A minibinder against an acyl-ACP thioesterase hotdog domain

The surface this binder covers is built around an exposed beta strand, with a helix on one side and a loop nearby. It belongs to an acyl-ACP thioesterase N-terminal hotdog domain-containing protein from Flavobacteriaceae.

The target sequence is: MITTPQIFEMELKVTSSDLDEQDHVNNVQYVQWIQDVAKGHWEDRASASQKEKFFWVVVRHEIDYKQQAFLDDLIILQTYVDEITNVTSIRHVLIKNKKNDKILAKAKTTWCLMSHDSKRPARIDENMKVLFQQKSDQ

We start from this 70-residue minibinder: GVSFEAYKFKDDDGREWVYAEIIERDGDEIRSIIFIFPVDAFELFKIYVSSLPKENKEKLLALAKRVLKQ

Computed backbone of the complex, before any changes:
């Protein structure tokens, strides 16, 4: 059976607090958005028990900054998980300007699953893997 | 060019973290590689940076160690 990644999206509007002194969204804000959409995806899919037992830590962000965003722009954050190993997952994030579909940034983030109890990496089992796979027959 | 940045920060629960970044600028293209890890997970961080080129790994580790002492 071929599985496809489950896609998760969020929308937000750029506010003045997102801007640097040049009136553009600063790059640190892009990083925050990348983490926000990843957290949103986890919160949307994971059970209360899974959230109680496990948390994710960033191993690495790899970010290509393509274009700038400005005050009042509507931003689409789109994410999916592509590759899963024993303890890590690869997450892709696309940040777009809603009005013209311009790509503002692309990210590839490696996340490591951690146990709250042991504070050590936890094995990603099948119950965890299915959280990020599309169930298109739904 | 290649530049490096790191700093320590606290989350809402008071837990301390390190932000460590490599910024690559090649003409108009800007690419970042960012690691975020809790201050007590430095040994795990060392494993995760092992795939970087030697010079970048050594510089980033040294910067992260300096931040941890602050």
């Amino acid at each position: 059976m071929i599985t496809t990644p489950q896609i998760f999206e969020m929308e937000l509007k750029v506010t003045s607090s997102d801007l640097d002194e040049q009136d553009h969204v600063n790059n640190v804000q892009y990083v925050q958005w990348i983490q926000d959409v990843a957290k949103g995806h986890w919160e949307d899919r994971a059970s209360a028990s899974q959230k109680e037992k496990f948390f994710w830590v960033v191993v690495r962000h790899e970010i290509d900054y393509k274009q700038q965003a400005f005050l009042d722009d509507l931003i689409i954050l789109q994410t999916y998980v592509d590759e899963i190993t024993n303890v890590t997952s690869i997450r892709h994030v696309l940040i777009k300007n809603k009005k013209n579909d311009k790509i503002l940034a692309k990210a590839k983030t490696t996340w490591c699953l951690m146990s709250h109890d042991s504070k050590r990496p936890a094995r990603i089992d099948e119950n965890m893997k299915v959280l990020f796979q599309q169930k298109s027959d739904q | 060019g290649v530049s490096f940045e790191a700093y320590k920060f606290k989350d809402d629960d008071g837990r301390e973290w390190v932000y460590a970044e490599i910024i690559e600028r090649d003409g108009d293209e800007i690419r970042s590689i960012i690691f975020i890890f809790p201050v007590d997970a430095f040994e795990l961080f060392k494993i995760y940076v092992s795939s970087l080129p030697k010079e970048n790994k050594e510089k980033l580790l040294a910067l992260a160690k300096r931040v941890l002492k602050q």

The binder's third strand pairs with the target's, making backbone hydrogen bonds from binder I30, S32 and I34 to target Y65, I63 and H61. Binder R31 forms a salt bridge with target D64, while I33 and F35 rest against target R60. Binder W17 covers target V57, and Y48, on the binder's first helix, covers target V59.

Every structure here is generated by a model, and every effect on binding is predicted by scoring it, with nothing measured. Each design is built on the best so far, the reference, and compared with it.

We begin with I36→R in the third strand, and the modelled interaction gets stronger. Isoleucine only grazes target Q35, V58 and H61. Arginine hydrogen bonds to Q35 and lies against V58, and its backbone pairs with target V59. A longer, more flexible side chain seems to fit better here. This design becomes the reference.

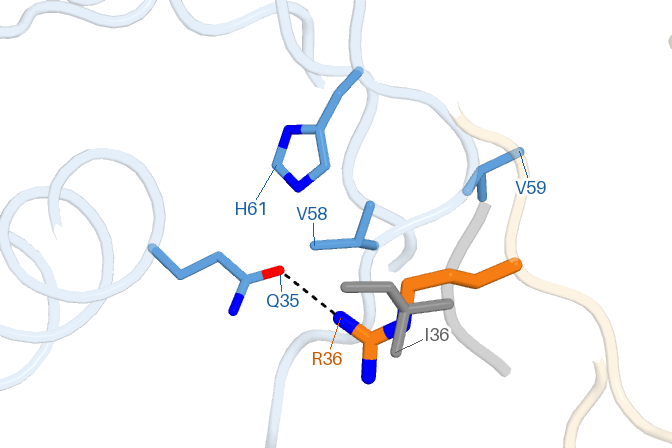
Binder mutation I36→R, with the old side chain gray, the new one orange, and target Q35, V58, V59 and H61 blue. Here and below, any dashes link polar atoms that lie close in one sampled model; a bond that most other predictions lack is treated as absent in the text.

Next comes A41→I, in a binder loop, which is inferior by the score. Alanine has no lasting contact with the target, and isoleucine just brushes target M114 and K119. Binder Y48 and S51 gain contacts with target T88 and R60, so the contacts do not explain the decline. We keep alanine.

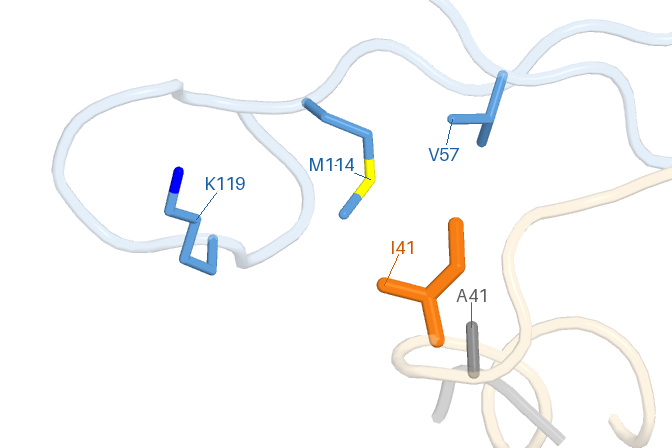
Binder A41→I near target V57, M114 and K119, with the old binder laid onto the new pose.

With Y19→R, in the second strand, the design is superior by the score. Neither side chain touches the target steadily in this comparison, and binder S32 loses a hydrogen bond to target Y65. The gain has no evident cause at the interface, but R19 is carried forward.

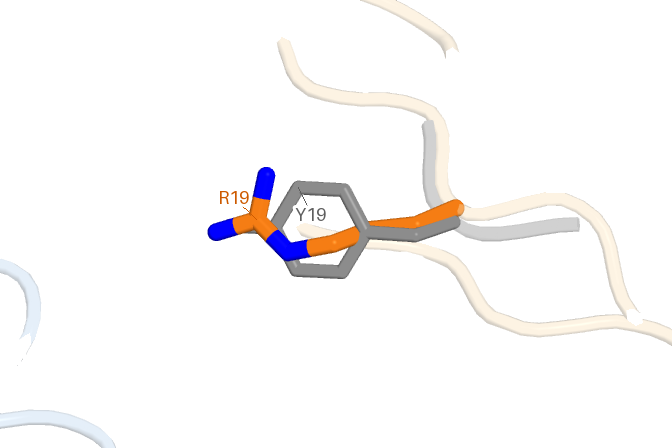
Binder Y19→R, with no target residue near enough to be drawn.

Back in the third strand, R36→Q strengthens the modelled interaction. Glutamine keeps the packing against target V58 and the backbone bond to V59, though not the hydrogen bond to Q35. Elsewhere, binder D12 gains a salt bridge to target K39, S32 recovers its bond to target Y65, and R31 loses a salt bridge to target E62. Position 36 apparently needs no positive charge, and Q36 joins the reference.

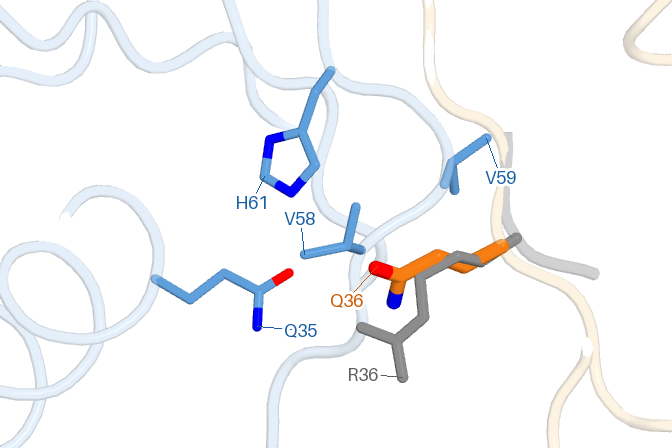
Binder R36→Q beside target Q35, V58, V59 and H61.

On the helix, Y48→Q leaves the score about level. The tyrosine ring sits against target V59, whereas glutamine only skims V58, V59 and R60, and binder Q36 loses its backbone bond to V59. The ring therefore looks dispensable, but the reference stays as it is.

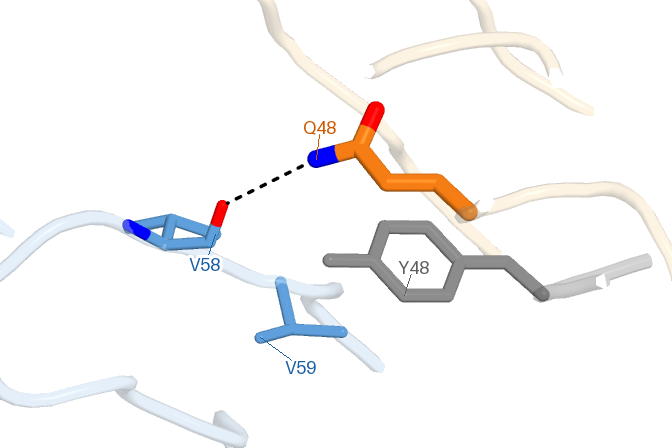
Binder Y48→Q beside target V58 and V59.

Now we combine I30→K, S32→W, I34→R and Q36→M, and the modelled interaction becomes much weaker. In the reference, these positions pair with the backbone of target Y65, I63, H61 and V59. After the mutations, the binder cannot be placed reliably, so there are no new contacts to describe. Putting charges where isoleucines covered target Y65 and V31 may disrupt the pairing, though no single mutation can be blamed. We keep none of them.

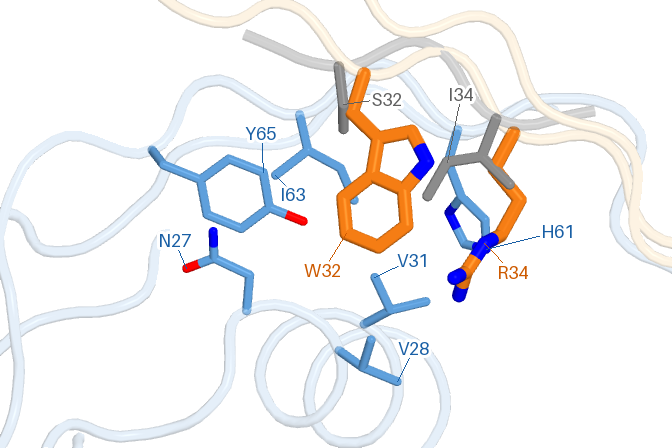
Binder S32→W and I34→R with target N27, V28, V31, H61, I63 and Y65.

The design carrying R19→Y, I30→Y, S32→M and I34→D is far inferior by the score. In the current reference, binder R19 hydrogen bonds to target Q35, a contact that tyrosine does not replace. The strands still pair, but the binder shifts: its Y30 reaches target N27, and M32 leans on target I63. Binder D34 hydrogen bonds to target H61 but gives up isoleucine's contact with V31. A carboxylate may be costly beside that nonpolar side chain, although its effect is not isolated. The reference stands.

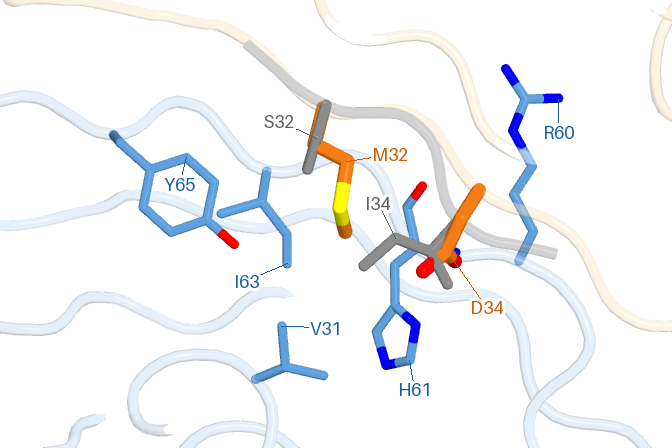
Binder I34→D and S32→M with target V31, R60, H61, I63 and Y65.

We return to A41→I, now with R19 and Q36 in place, and get a much weaker modelled interaction. Unlike alanine, isoleucine settles against target M114. Binder Q36 and P38 gain contacts with target Q35 and V57, but binder R15 comes close to target K119. Repulsion between those positive charges might contribute, though it would not explain the earlier result for this mutation. Alanine stays.

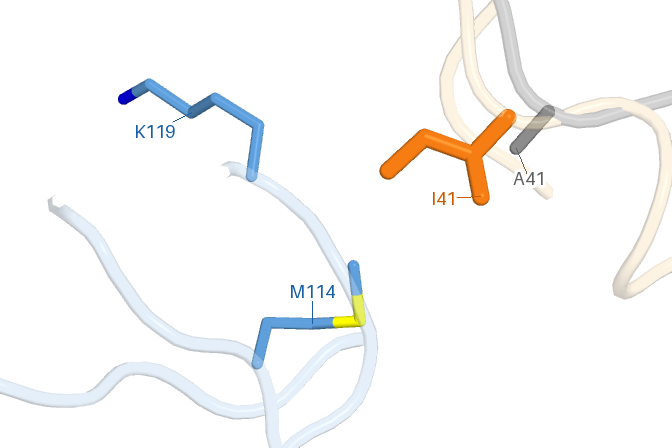
Binder A41→I near target M114 and K119, with the old binder superimposed on the new pose.

Taken together, I33→Y, A41→I and Y48→Q give a design that is far superior by the score. Binder position 33 moves its packing from target R60 to E62, and I41 now rests on target R120. Where tyrosine covered target V59, Q48 contacts V59, R60 and T110, with its backbone hydrogen bonding to R60. Binder R15 and Q36 bond to the target backbone at K119 and V58, and S51 bonds to target R60. The binder's D12 salt bridge and Q36 packing are lost.

On this same reference, A41→I alone is much weaker in the model and Y48→Q alone is neutral. Since I33→Y is not tested alone, we cannot separate its own effect from cooperation among the mutations. All three enter the reference.

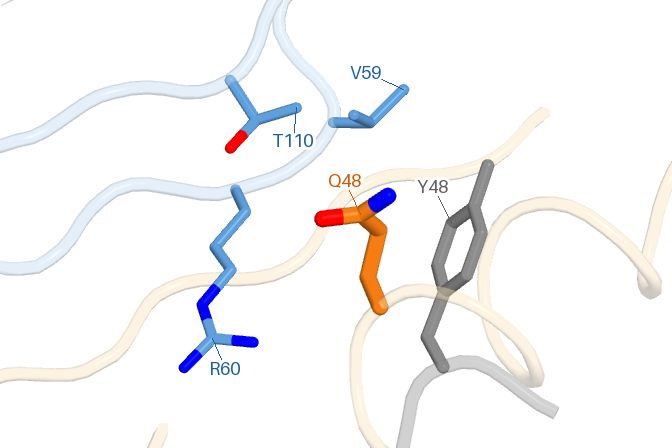
Binder Y48→Q with target V59, R60 and T110.

With W17→L, R31→S and F35→W, the modelled interaction weakens greatly. Leucine loses tryptophan's contact with target V57, and serine offers target D64 a hydrogen bond in place of arginine's salt bridge and packing. Binder W35 still lies on target R60, but the pose moves and binder Q36 loses its bonds to the target backbone. Shortening the side chains at 17 and 31 may remove supports that hold the strand in place. We set this design aside.

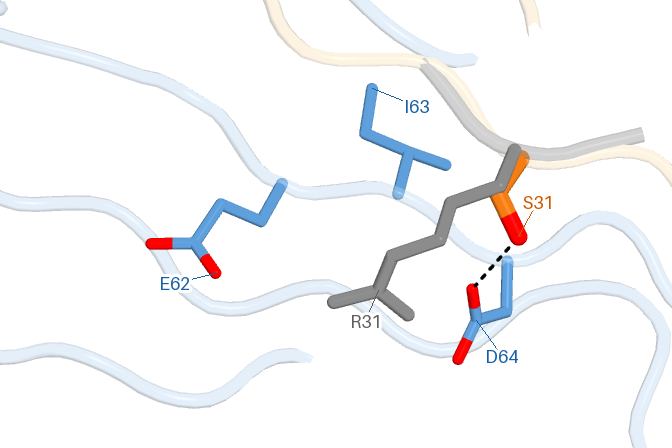
Binder R31→S beside target E62, I63 and D64.

On its own, S32→W is inferior by the score. The backbone bond to target I63 survives, but serine's hydrogen bond to target Y65 gives way to ring packing against N27 and Y65. A small polar group seems to suit this spot better than added bulk, so S32 remains.

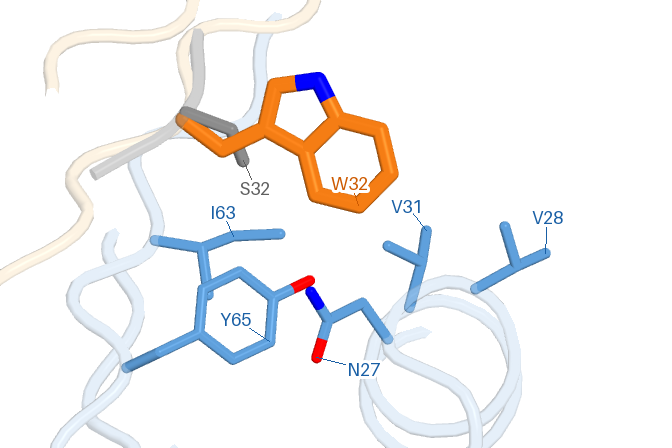
Binder S32→W among target N27, V28, V31, I63 and Y65.

The next design brings Q36→M, L44→I, S50→A and S51→D, and its modelled interaction is stronger. Methionine trades glutamine's hydrogen bond to the backbone of target V58 for packing on that residue, and stays paired with V59. Binder I44 sits against target V59, which leucine hardly reached. Binder D51 turns a hydrogen bond with target R60 into a salt bridge, while position 50 makes no steady contact either way. Nonpolar fit and charge pairing may both contribute, and all four mutations go forward.

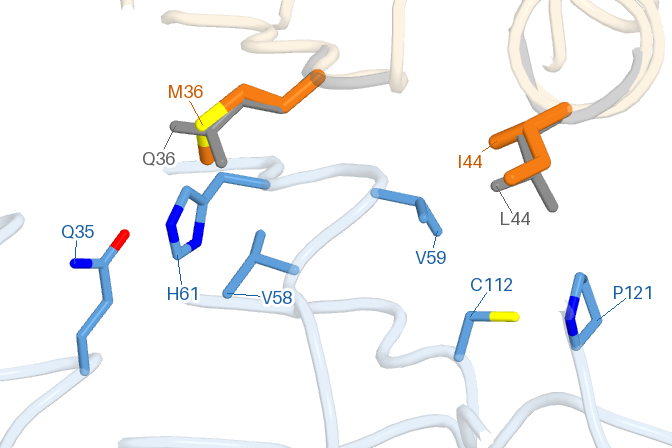
Binder Q36→M and L44→I with target Q35, V58, V59, H61, C112 and P121.

Combining F35→G, I41→L and Q48→A makes the design far inferior by the score. Glycine leaves little of phenylalanine's contact with target R60. Binder L41 lies on target C112, M114 and P121 instead of R120, and A48 touches target T110 instead of V59, keeping its backbone bond to R60. Glycine also tends to destabilize strands, but any of these changes could contribute. The reference is unchanged.

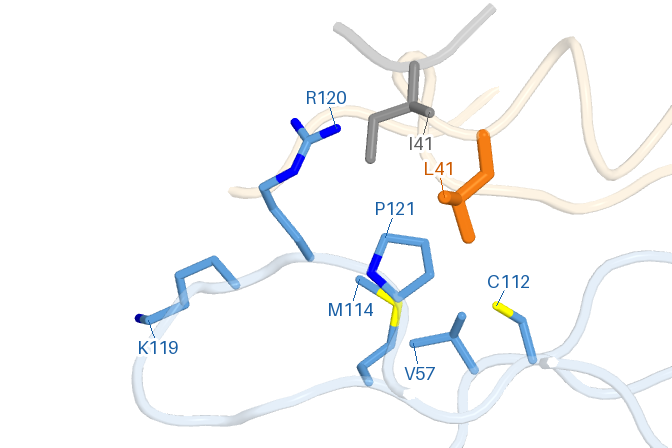
Binder I41→L among target V57, C112, M114, K119, R120 and P121.

After the single mutation Q48→F, the modelled interaction is much weaker. Phenylalanine retains the contacts with target V59 and R60 and adds T88. Farther away, however, binder R15 and I41 lose their packing against target K119 and R120. The ring may be accommodated at the expense of that loop. Since tyrosine and glutamine were about equal earlier, the preference probably depends on the surrounding residues. We keep Q48.

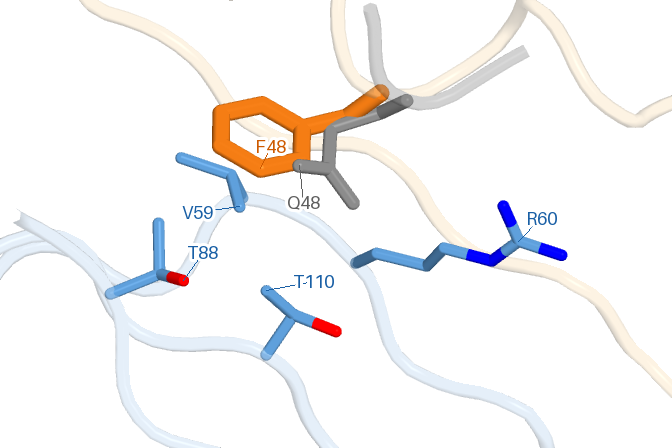
Binder Q48→F with target V59, R60, T88 and T110.

In the third strand, F35→V proves far inferior by the score. Valine still touches target R60, but binder F45 moves onto target V57, V59 and C112, while I41 and I44 come away from target R120 and V59. This suggests that F35 also helps position the binder's helix and loop. Phenylalanine stays.

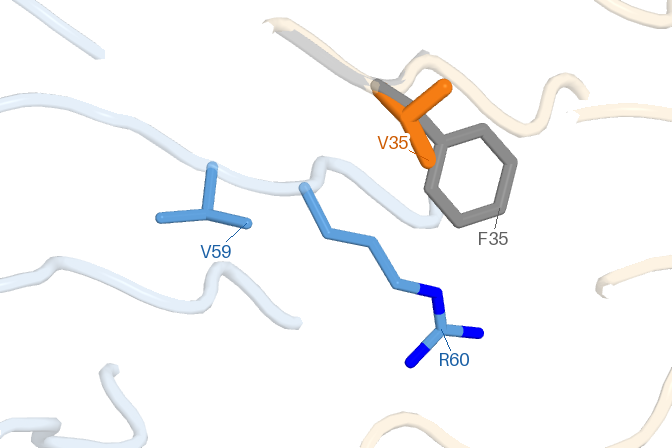
Binder F35→V beside target V59 and R60.

The mutation I44→V removes one carbon from a helix side chain, and the modelled interaction gets much weaker. Both residues contact target V59, yet with valine, binder R15 and I41 no longer rest on target K119 and R120. Leucine made only light contact here, so both length and branching may matter for seating the helix. We retain I44.

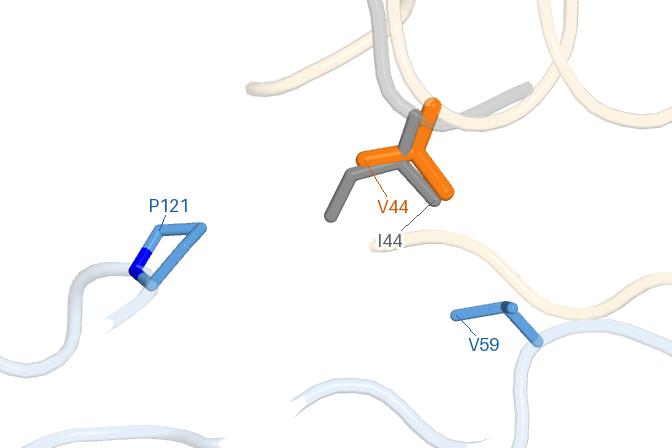
Binder I44→V beside target V59 and P121.

Restoring the starting residue with M36→I gives a design far inferior by the score. The backbone bond to target V59 holds, but the packing against V58 disappears. Arginine, glutamine and methionine have each been able to lie against V58, which suggests that the shorter, beta-branched isoleucine has an unsuitable shape. Methionine remains.

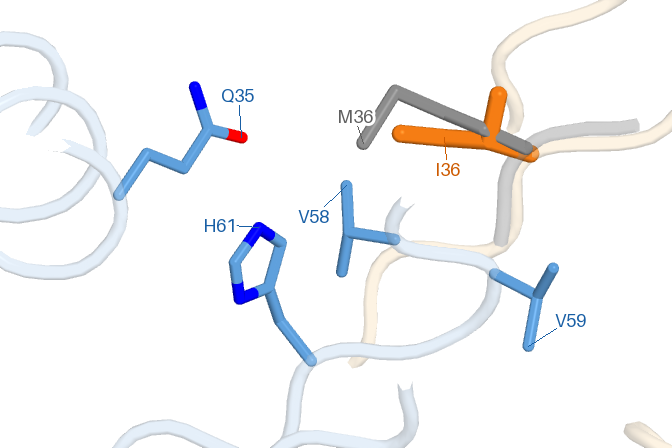
Binder M36→I with target Q35, V58, V59 and H61.

With F35→W alone, the modelled interaction weakens sharply. Either ring lies against target R60. Binder S32 gains packing on target Y65, and R15 loses its packing on target K119. These modest changes do not readily explain so large an effect, though the bigger ring may fit poorly. The reference keeps F35.

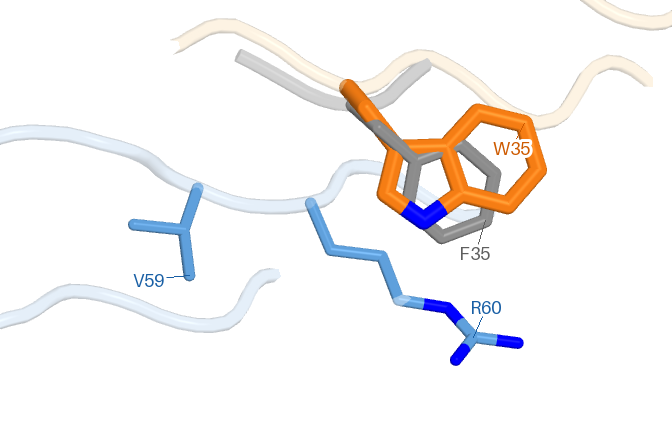
Binder F35→W beside target V59 and R60.

The best design overall is thus the one that introduces Q36→M, L44→I, S50→A and S51→D. Relative to the start, it carries Y19→R, I33→Y, I36→M, A41→I, L44→I, Y48→Q, S50→A and S51→D. It is far superior to the start by the score, and its interface is predicted with confidence.

Its sequence is: GVSFEAYKFKDDDGREWVRAEIIERDGDEIRSYIFMFPVDIFEIFKIQVADLPKENKEKLLALAKRVLKQ

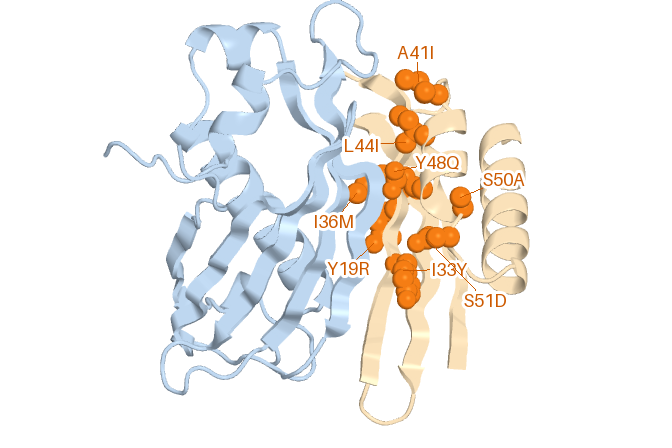
The whole final complex, with the target pale blue, the binder pale orange, and side chains that differ from the start as orange spheres.

So what does this target want? The predictions favor a binder strand whose positions 30, 32, 34 and 36 pair with the backbone of target Y65, I63, H61 and V59. Along it, they favor isoleucines at 30 and 34, a small hydrogen-bonding residue at 32, and a flexible chain such as methionine at 36 to reach target V58. On the strand's other face, the preferred design sets R31 against target D64, Y33 against E62 and F35 against R60.

Around that strand, the predictions favor binder I44 and Q48 over target V59. The preferred design also places W17 on target V57, an acidic residue at 51 beside target R60, and R15 and I41 against the target loop at K119 and R120. The support for W17, R31, Y33, D51 and the strand's isoleucines comes from combined mutations, and I41 is favored only in company with other changes.

The predictions argue against bulk at 32, valine or tryptophan at 35, isoleucine at 36, a shorter side chain at 44 and phenylalanine at 48, and less directly against charges at 30 and 34. Above all, they favor side chains that fit their own site while leaving the strand pairing and the loop contacts in place.